# A minibinder against Frankia acetoacetate decarboxylase

Our starting design is an 88-residue helical minibinder that lies against acetoacetate decarboxylase from Frankia, using three of its helices and a C-terminal tail. Every structure and binding outcome here comes from computation, not from measurement.

Target: MPTQIGDRLRFGPTTLPPVTEVERQSTVVVSFVTTPQAAAHLLPPCFEPAERPVLSVTYQQLENVDYMRGRGYNLVNVAVTAVLATAGGPLTRTCPVVIWENNTMPIIAGRELHGNPKIYGDVSGLTRDGDTAGWDCREYGTLLLRGEVGELRPLPADRLARVNRASVDSEIFGWKSIPGRDAPDADYPTLIHGSTSFEQGWSGVGRVEFATPTDDEAPYSAVVLRALAAVPQVQPRPAFVGVGSAKLFRNRTERLA

Starting design: GINIEDFKEILEEILEKLKENPDITDEDVEEFEELIDEFMDAEGDREAMIKAGEKIAAFLDEHFDQNDEPVIDEFFLYLFKLLSPFPI

Computed backbone of the complex, before any changes:
Amino acid sequence: MPTQIGDRLRFGPTTLPPVTEVERQSTVVVSFVTTPQAAAHLLPPCFEPAERPVLSVTYQQLENVDYMRGRGYNLVNVAVTAVLATAGGPLTRTCPVVIWENNTMPIIAGRELHGNPKIYGDVSGLTRDGDTAGWDCREYGTLLLRGEVGELRPLPADRLARVNRASVDSEIFGWKSIPGRDAPDADYPTLIHGSTSFEQGWSGVGRVEFATPTDDEAPYSAVVLRALAAVPQVQPRPAFVGVGSAKLFRNRTERLA
Amino acid sequence: GINIEDFKEILEEILEKLKENPDITDEDVEEFEELIDEFMDAEGDREAMIKAGEKIAAFLDEHFDQNDEPVIDEFFLYLFKLLSPFPI
């Protein structure tokens, strides 16, 4: 990707490749059904909750990210099922509420190019032990949230193949919100495209714990954790663990309004 | 994207599990068959497929406990992929 516009040097995510390739991703998903009222509280104003919204907490460890020259990062993405009214009718996808990442390069890129609600967090490596896995996320040493999965059973090859076919072209919402002095410089929903491919997968039982830090302990995250800790966990969903590769199609991000 | 035939295979396997369960009535089986028909009729309309899939999810939540059957877990994972998170 050129870092220049003509002979002018520009810093920032516009210098990233049109497709980001991740050689190795390790993914852990814990999710549950919640109420439309809790989901509505978490969503940007242009989105409505689904009737039976699913809140998901997705941990990923990303290794050998192409633009990072063999480096990687970890993330935690909290998202909820949302509906956007469009000229072509309603569109239903997951919408990230908050994403903690332990590297500024993907944070800046996600916010500027895609409208992802990314902030810095000390996202741990993935602990694996037998049929269990776990991770945590901290702000300045204070626990924000943790996830644990257990009773992990390998997905048979035929079931994993079906998951992979579903994962070839994945779409999620974003919301590009850039404040300005008198009016927002940007305030619109986006659609973001990627794919994942898993060489191994497991299903099991998961749980997530949202801490309730004070504003002094976690000045950036405390308000969102207060909201997340209040979300009803109405119906658990199966936990998933997968290892494989991934792509983010930066050149396909769409403005939806 | 989403392969309707993969969903059909999952749903037909679930239907067989329902028929084997002595606690499941003939009326429940008929209801699930109608839900499968609604889902398959939504082919080509991703939003209609999502709505039909959520009705199936509600039915399964009513009749099964978490992690009772691997194929039911697979349905939920596949439905989740229809709405699809990935690295950002």

The binder's first helix presents acidic side chains to the target's R159, R162 and R165. Its third helix meets the target's P90 to R93 and R52, its fourth lies across V29, V163 and F240, and its tail reaches K118. Each variant is built on the current lead, initially this design, and compared with it.

## The third and fourth helices

We begin with D65Q and L77I, which are expected to leave binding about the same. Position 65 has no stable contact either way. Isoleucine at 77 keeps leucine's hydrophobic contact with the target's F240 and adds S203.

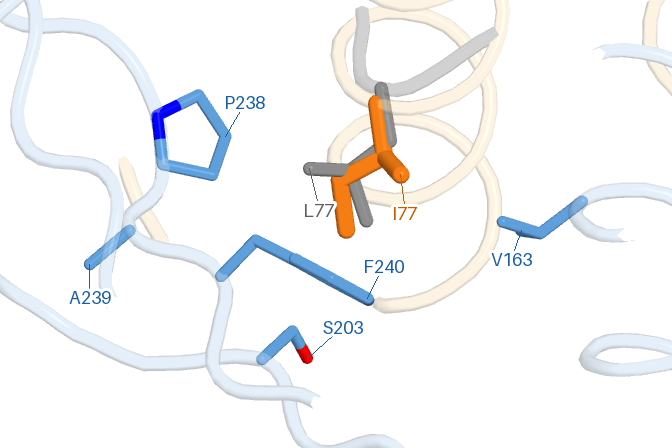
L77I near the target's S203 and F240, with the old side chain gray, the new one orange and target residues blue. Throughout, dashed lines are the polar contacts of just the one model drawn; some don't hold up in repeat predictions, and the text doesn't count them.

R46Q, D61E and L83Q also make little predicted difference. Q46 gives up a salt bridge to the target's E171, but no longer holds a positive charge beside R93. E61 preserves the salt bridges to the target's R52 and R237. Q83 loses leucine's contacts with the target's T81, T92 and R93, while its backbone still bonds to T94.

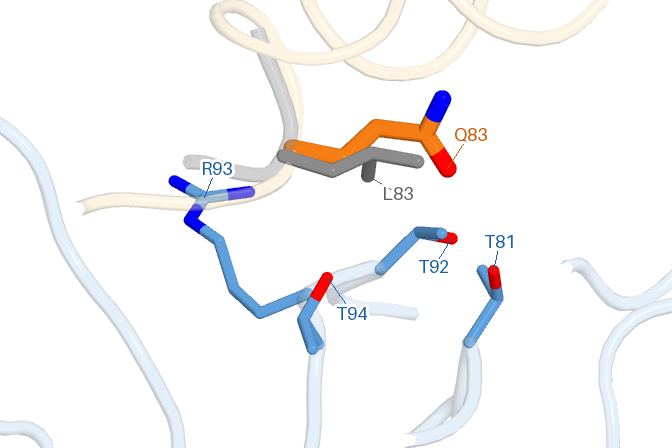
L83Q beside the target's T81, T92, R93 and T94.

Combining E47D, F76L and L83Q is expected to give a weaker binder. The shorter aspartate keeps the salt bridge to the target's R93 and the hydrogen bond to T92's backbone, but loses P90 and the T92 side chain. L76 still meets the target's R237 and P238, and Q83 again sheds leucine's contacts. No single mutation can be blamed.

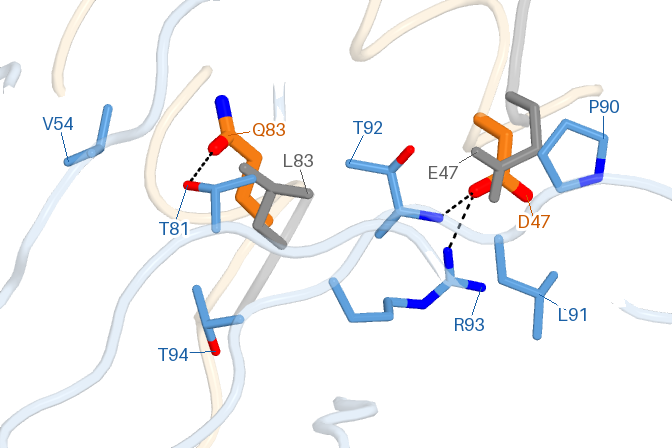
E47D and L83Q along the target's P90 to T94.

With E47L and V71F, we again expect a weaker binder. Leucine cannot form glutamate's polar bonds to the target's T92 and R93, and touches only P90, a plausible cause of the decline. F71 finds no lasting partner.

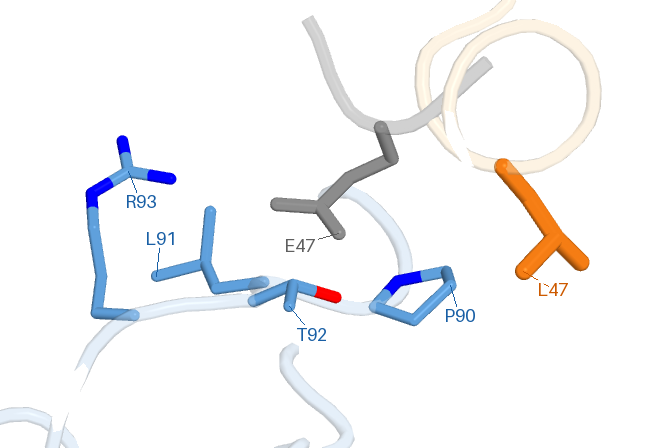
E47L facing the target's P90 to R93.

The variant with N3Y and E47Q is expected to be a weaker binder too. Y3 settles against the target's R165, which asparagine only grazed. Q47 retains the hydrogen bonds to the target's T92 but loses the R93 salt bridge. Elsewhere, the binder's N67 and K81 lose hydrogen bonds, so the cause is uncertain.

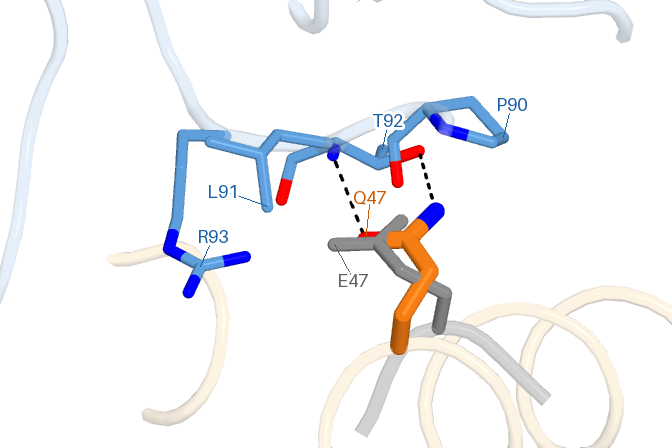
E47Q beside the target's T92 and R93.

## The loop before the fourth helix, and the tail

Q66M with S84E leaves predicted binding roughly level. Methionine extends glutamine's contact with the target's P236 to V205, R237 and P238, while E84 only brushes S170, where serine rested. Touching more residues need not improve a design.

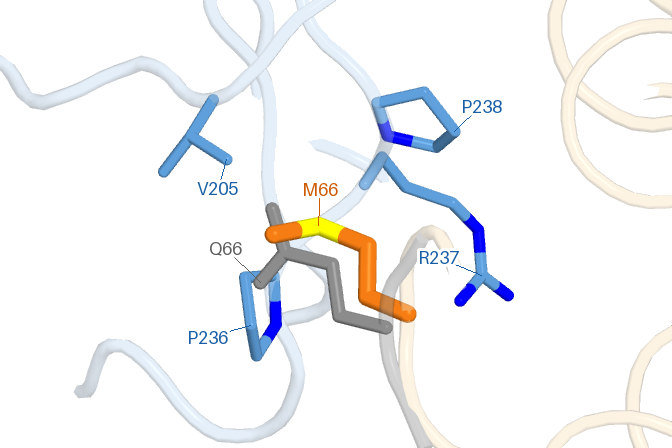
Q66M near the target's V205 and P236 to P238.

Q66N and Y78F are likewise expected to be neutral. The shorter N66 hardly reaches the target's P236. F78 loses the target's A166 but stays against R162 and V163, suggesting that the tyrosine hydroxyl is dispensable.

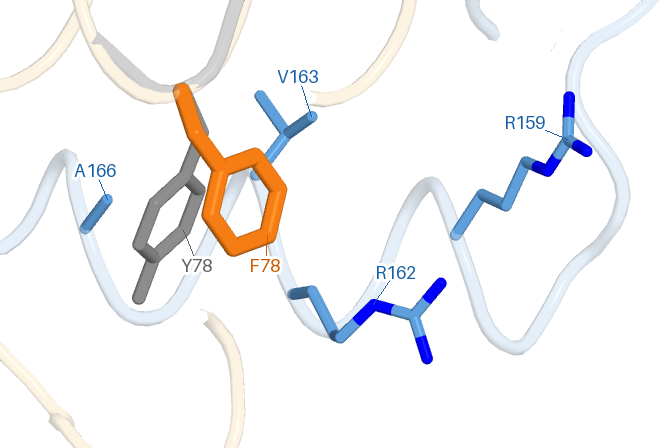
Y78F beside the target's R162, V163 and A166.

E9M, F76A and F86H together are expected to make a far weaker binder. M9 forfeits the salt bridge to the target's R162, and A76 keeps P238 but loses R237. H86 gains a hydrogen bond to the target's S170, yet loses E171 and L248. Putting a polar ring among hydrophobic residues such as the target's I172 and I192 may be costly, though all three mutations remove contacts.

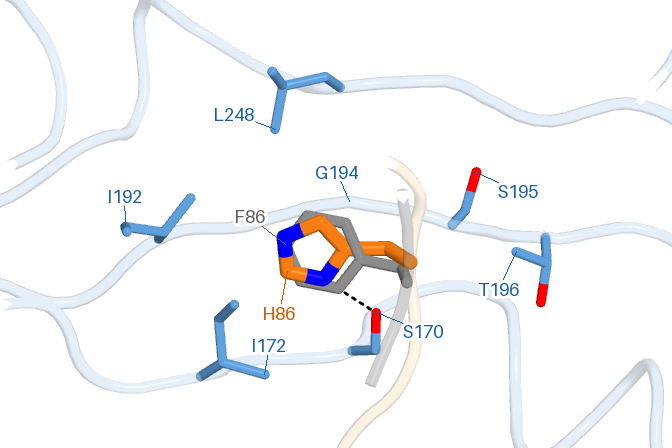
F86H among the target's S170, I172, I192 and L248.

## Along the fourth helix and its neighbors

Next come Q66P and K81F, expected to yield a stronger binder. Proline keeps the contact with the target's P236 and may stiffen the binder's loop. At 81, lysine's hydrogen bond to the target's S167 gives way to an aromatic ring against V163, F198 and F240. Covering this hydrophobic patch is the likeliest explanation, although the mutations are not tested separately. Both carry forward into the current lead.

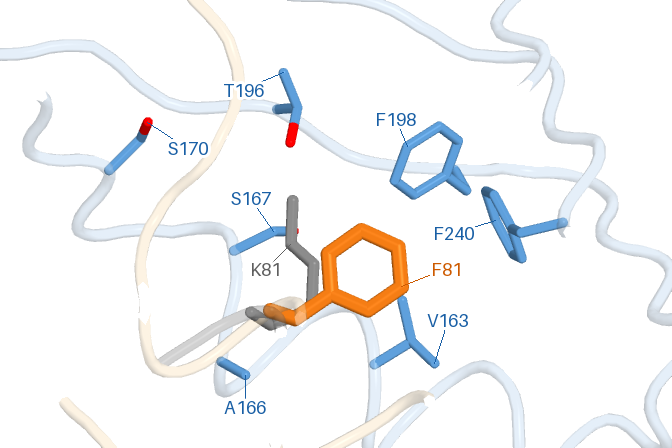
K81F beside the target's V163, S167, F198 and F240.

Adding E47P, P70W and F76Q is expected to produce a weaker binder. W70 spreads over the target's R153 to P156 and R159, where proline made only glancing contact, and Q76 keeps R237 and P238. P47, however, loses the bonds to the target's T92 and R93 and may disturb its own helix, perhaps outweighing the added surface.

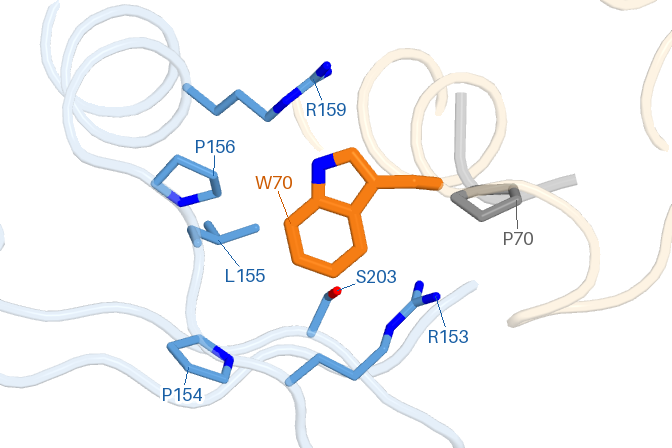
P70W along the target's R153 to P156 and R159.

For F76K and I88F, the prediction is essentially unchanged. Lysine keeps the contacts with the target's R237 and P238, but brings like charges together. F88 retains the backbone hydrogen bond to the target's K118 and adds Q60, L62 and A246 to L248. A gain and a cost might cancel.

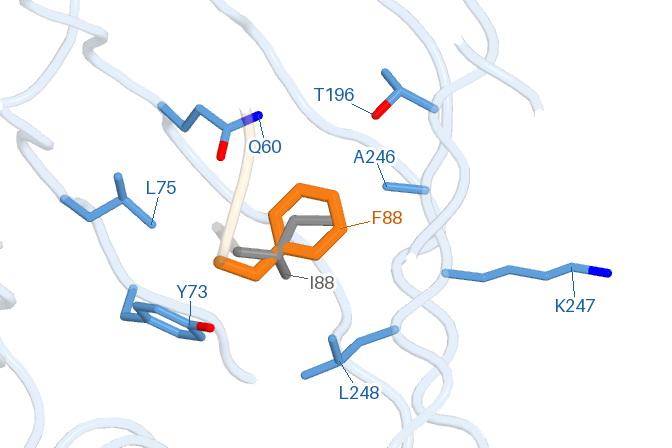
I88F near the target's Q60 and A246 to L248.

R46K, V71A and F76K are expected to bind about as well as the current lead. K46 stays beside the target's R93 but loses the E171 salt bridge, position 71 remains out of contact, and K76 sits as before. Since I88F is absent here, position 76 seems simply to tolerate lysine.

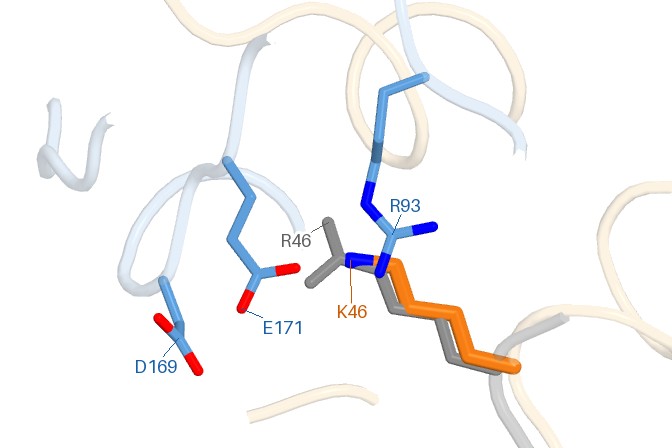
R46K near the target's R93 and E171.

## The third helix and the start of the tail

E54R with L77N brings no clear predicted change. Arginine hydrogen-bonds to the backbone of the target's E51 and R52, whereas glutamate only skimmed the surface. N77 keeps the target's F240 but loses P238.

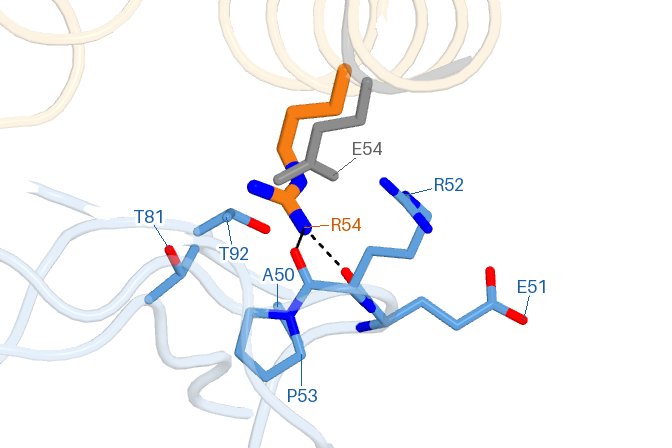
E54R beside the target's E51 and R52.

The variant carrying E47S, Y78L and P85G is expected to be a stronger binder. Serine keeps the hydrogen bond to the target's T92 backbone and replaces the R93 salt bridge with a hydrogen bond, so a charge at 47 appears unnecessary. L78 stays against the target's R162 and V163, losing a bond to R159's backbone. G85 gives up a backbone bond to the target's N77 but may let the tail settle differently. The credit is shared, and all three enter the current lead.

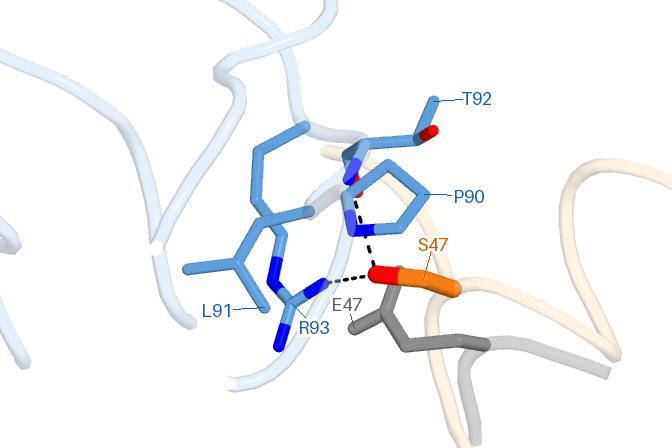
E47S against the target's L91, T92 and R93.

With R46Y, F81Y and S84F, the expectation is a weaker binder. Y46 loses salt bridges to the target's D169 and E171. Y81 keeps phenylalanine's neighbors but brings a hydroxyl to a largely hydrophobic patch. F84 reaches the target's V54, S56 and A79 at the expense of a hydrogen bond to T94, and the binder's L83 loses its backbone bond to T94 too. Any of these could contribute.

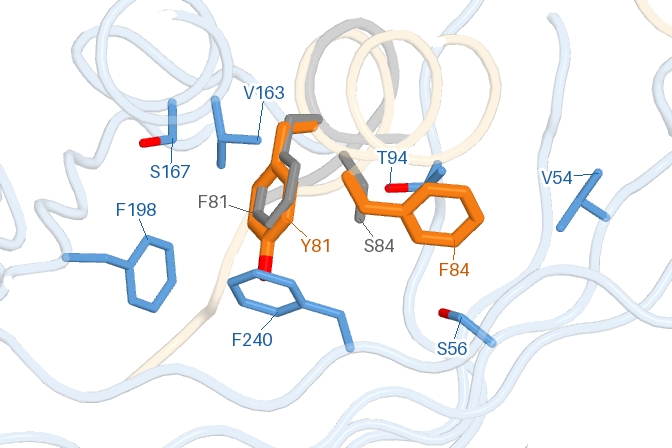
F81Y and S84F with the target's V54, S56, T94, V163, F198 and F240.

## The whole interface

The best design carries E47S, Q66P, Y78L, K81F and P85G. It is expected to be a far stronger binder than the starting design, and its interface is modelled with confidence.

Final design: GINIEDFKEILEEILEKLKENPDITDEDVEEFEELIDEFMDAEGDRSAMIKAGEKIAAFLDEHFDPNDEPVIDEFFLLLFFLLSGFPI

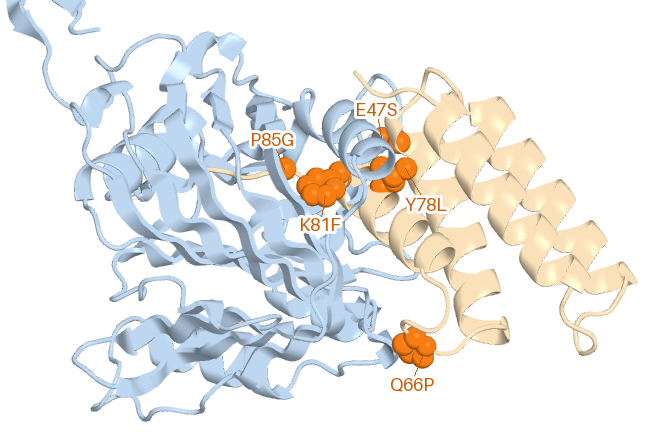
The final complex, with the target pale blue, the binder pale orange and the side chains that differ from the start as orange spheres.

The predictions favor a hydrophobic center on the binder's fourth helix: F81 against the target's V163, F198 and F240, L78 beside V163, and F80 against V29. They favor keeping the tail's F86, P87 and I88 nonpolar, although its exact placement shifts between designs.

Around that center, the favored design matches the target's arginines with acidic residues at binder positions 6, 9, 61 and 74, and keeps R46 near the target's D169 and E171. It uses serines at 47 and 84 to hydrogen-bond with the target's T92 to T94, and proline at 66 against P236. Binder positions 76 and 77 appear fairly tolerant.

The predictions argue against leucine or proline at 47, and even aspartate and glutamine there appear only in variants expected to be weaker. They also discourage stripping contacts from 9, 76 and 86 together, or trading the polar bonds at 46 and 84 for aromatic bulk. Each of these lessons rests on mutations made in combination.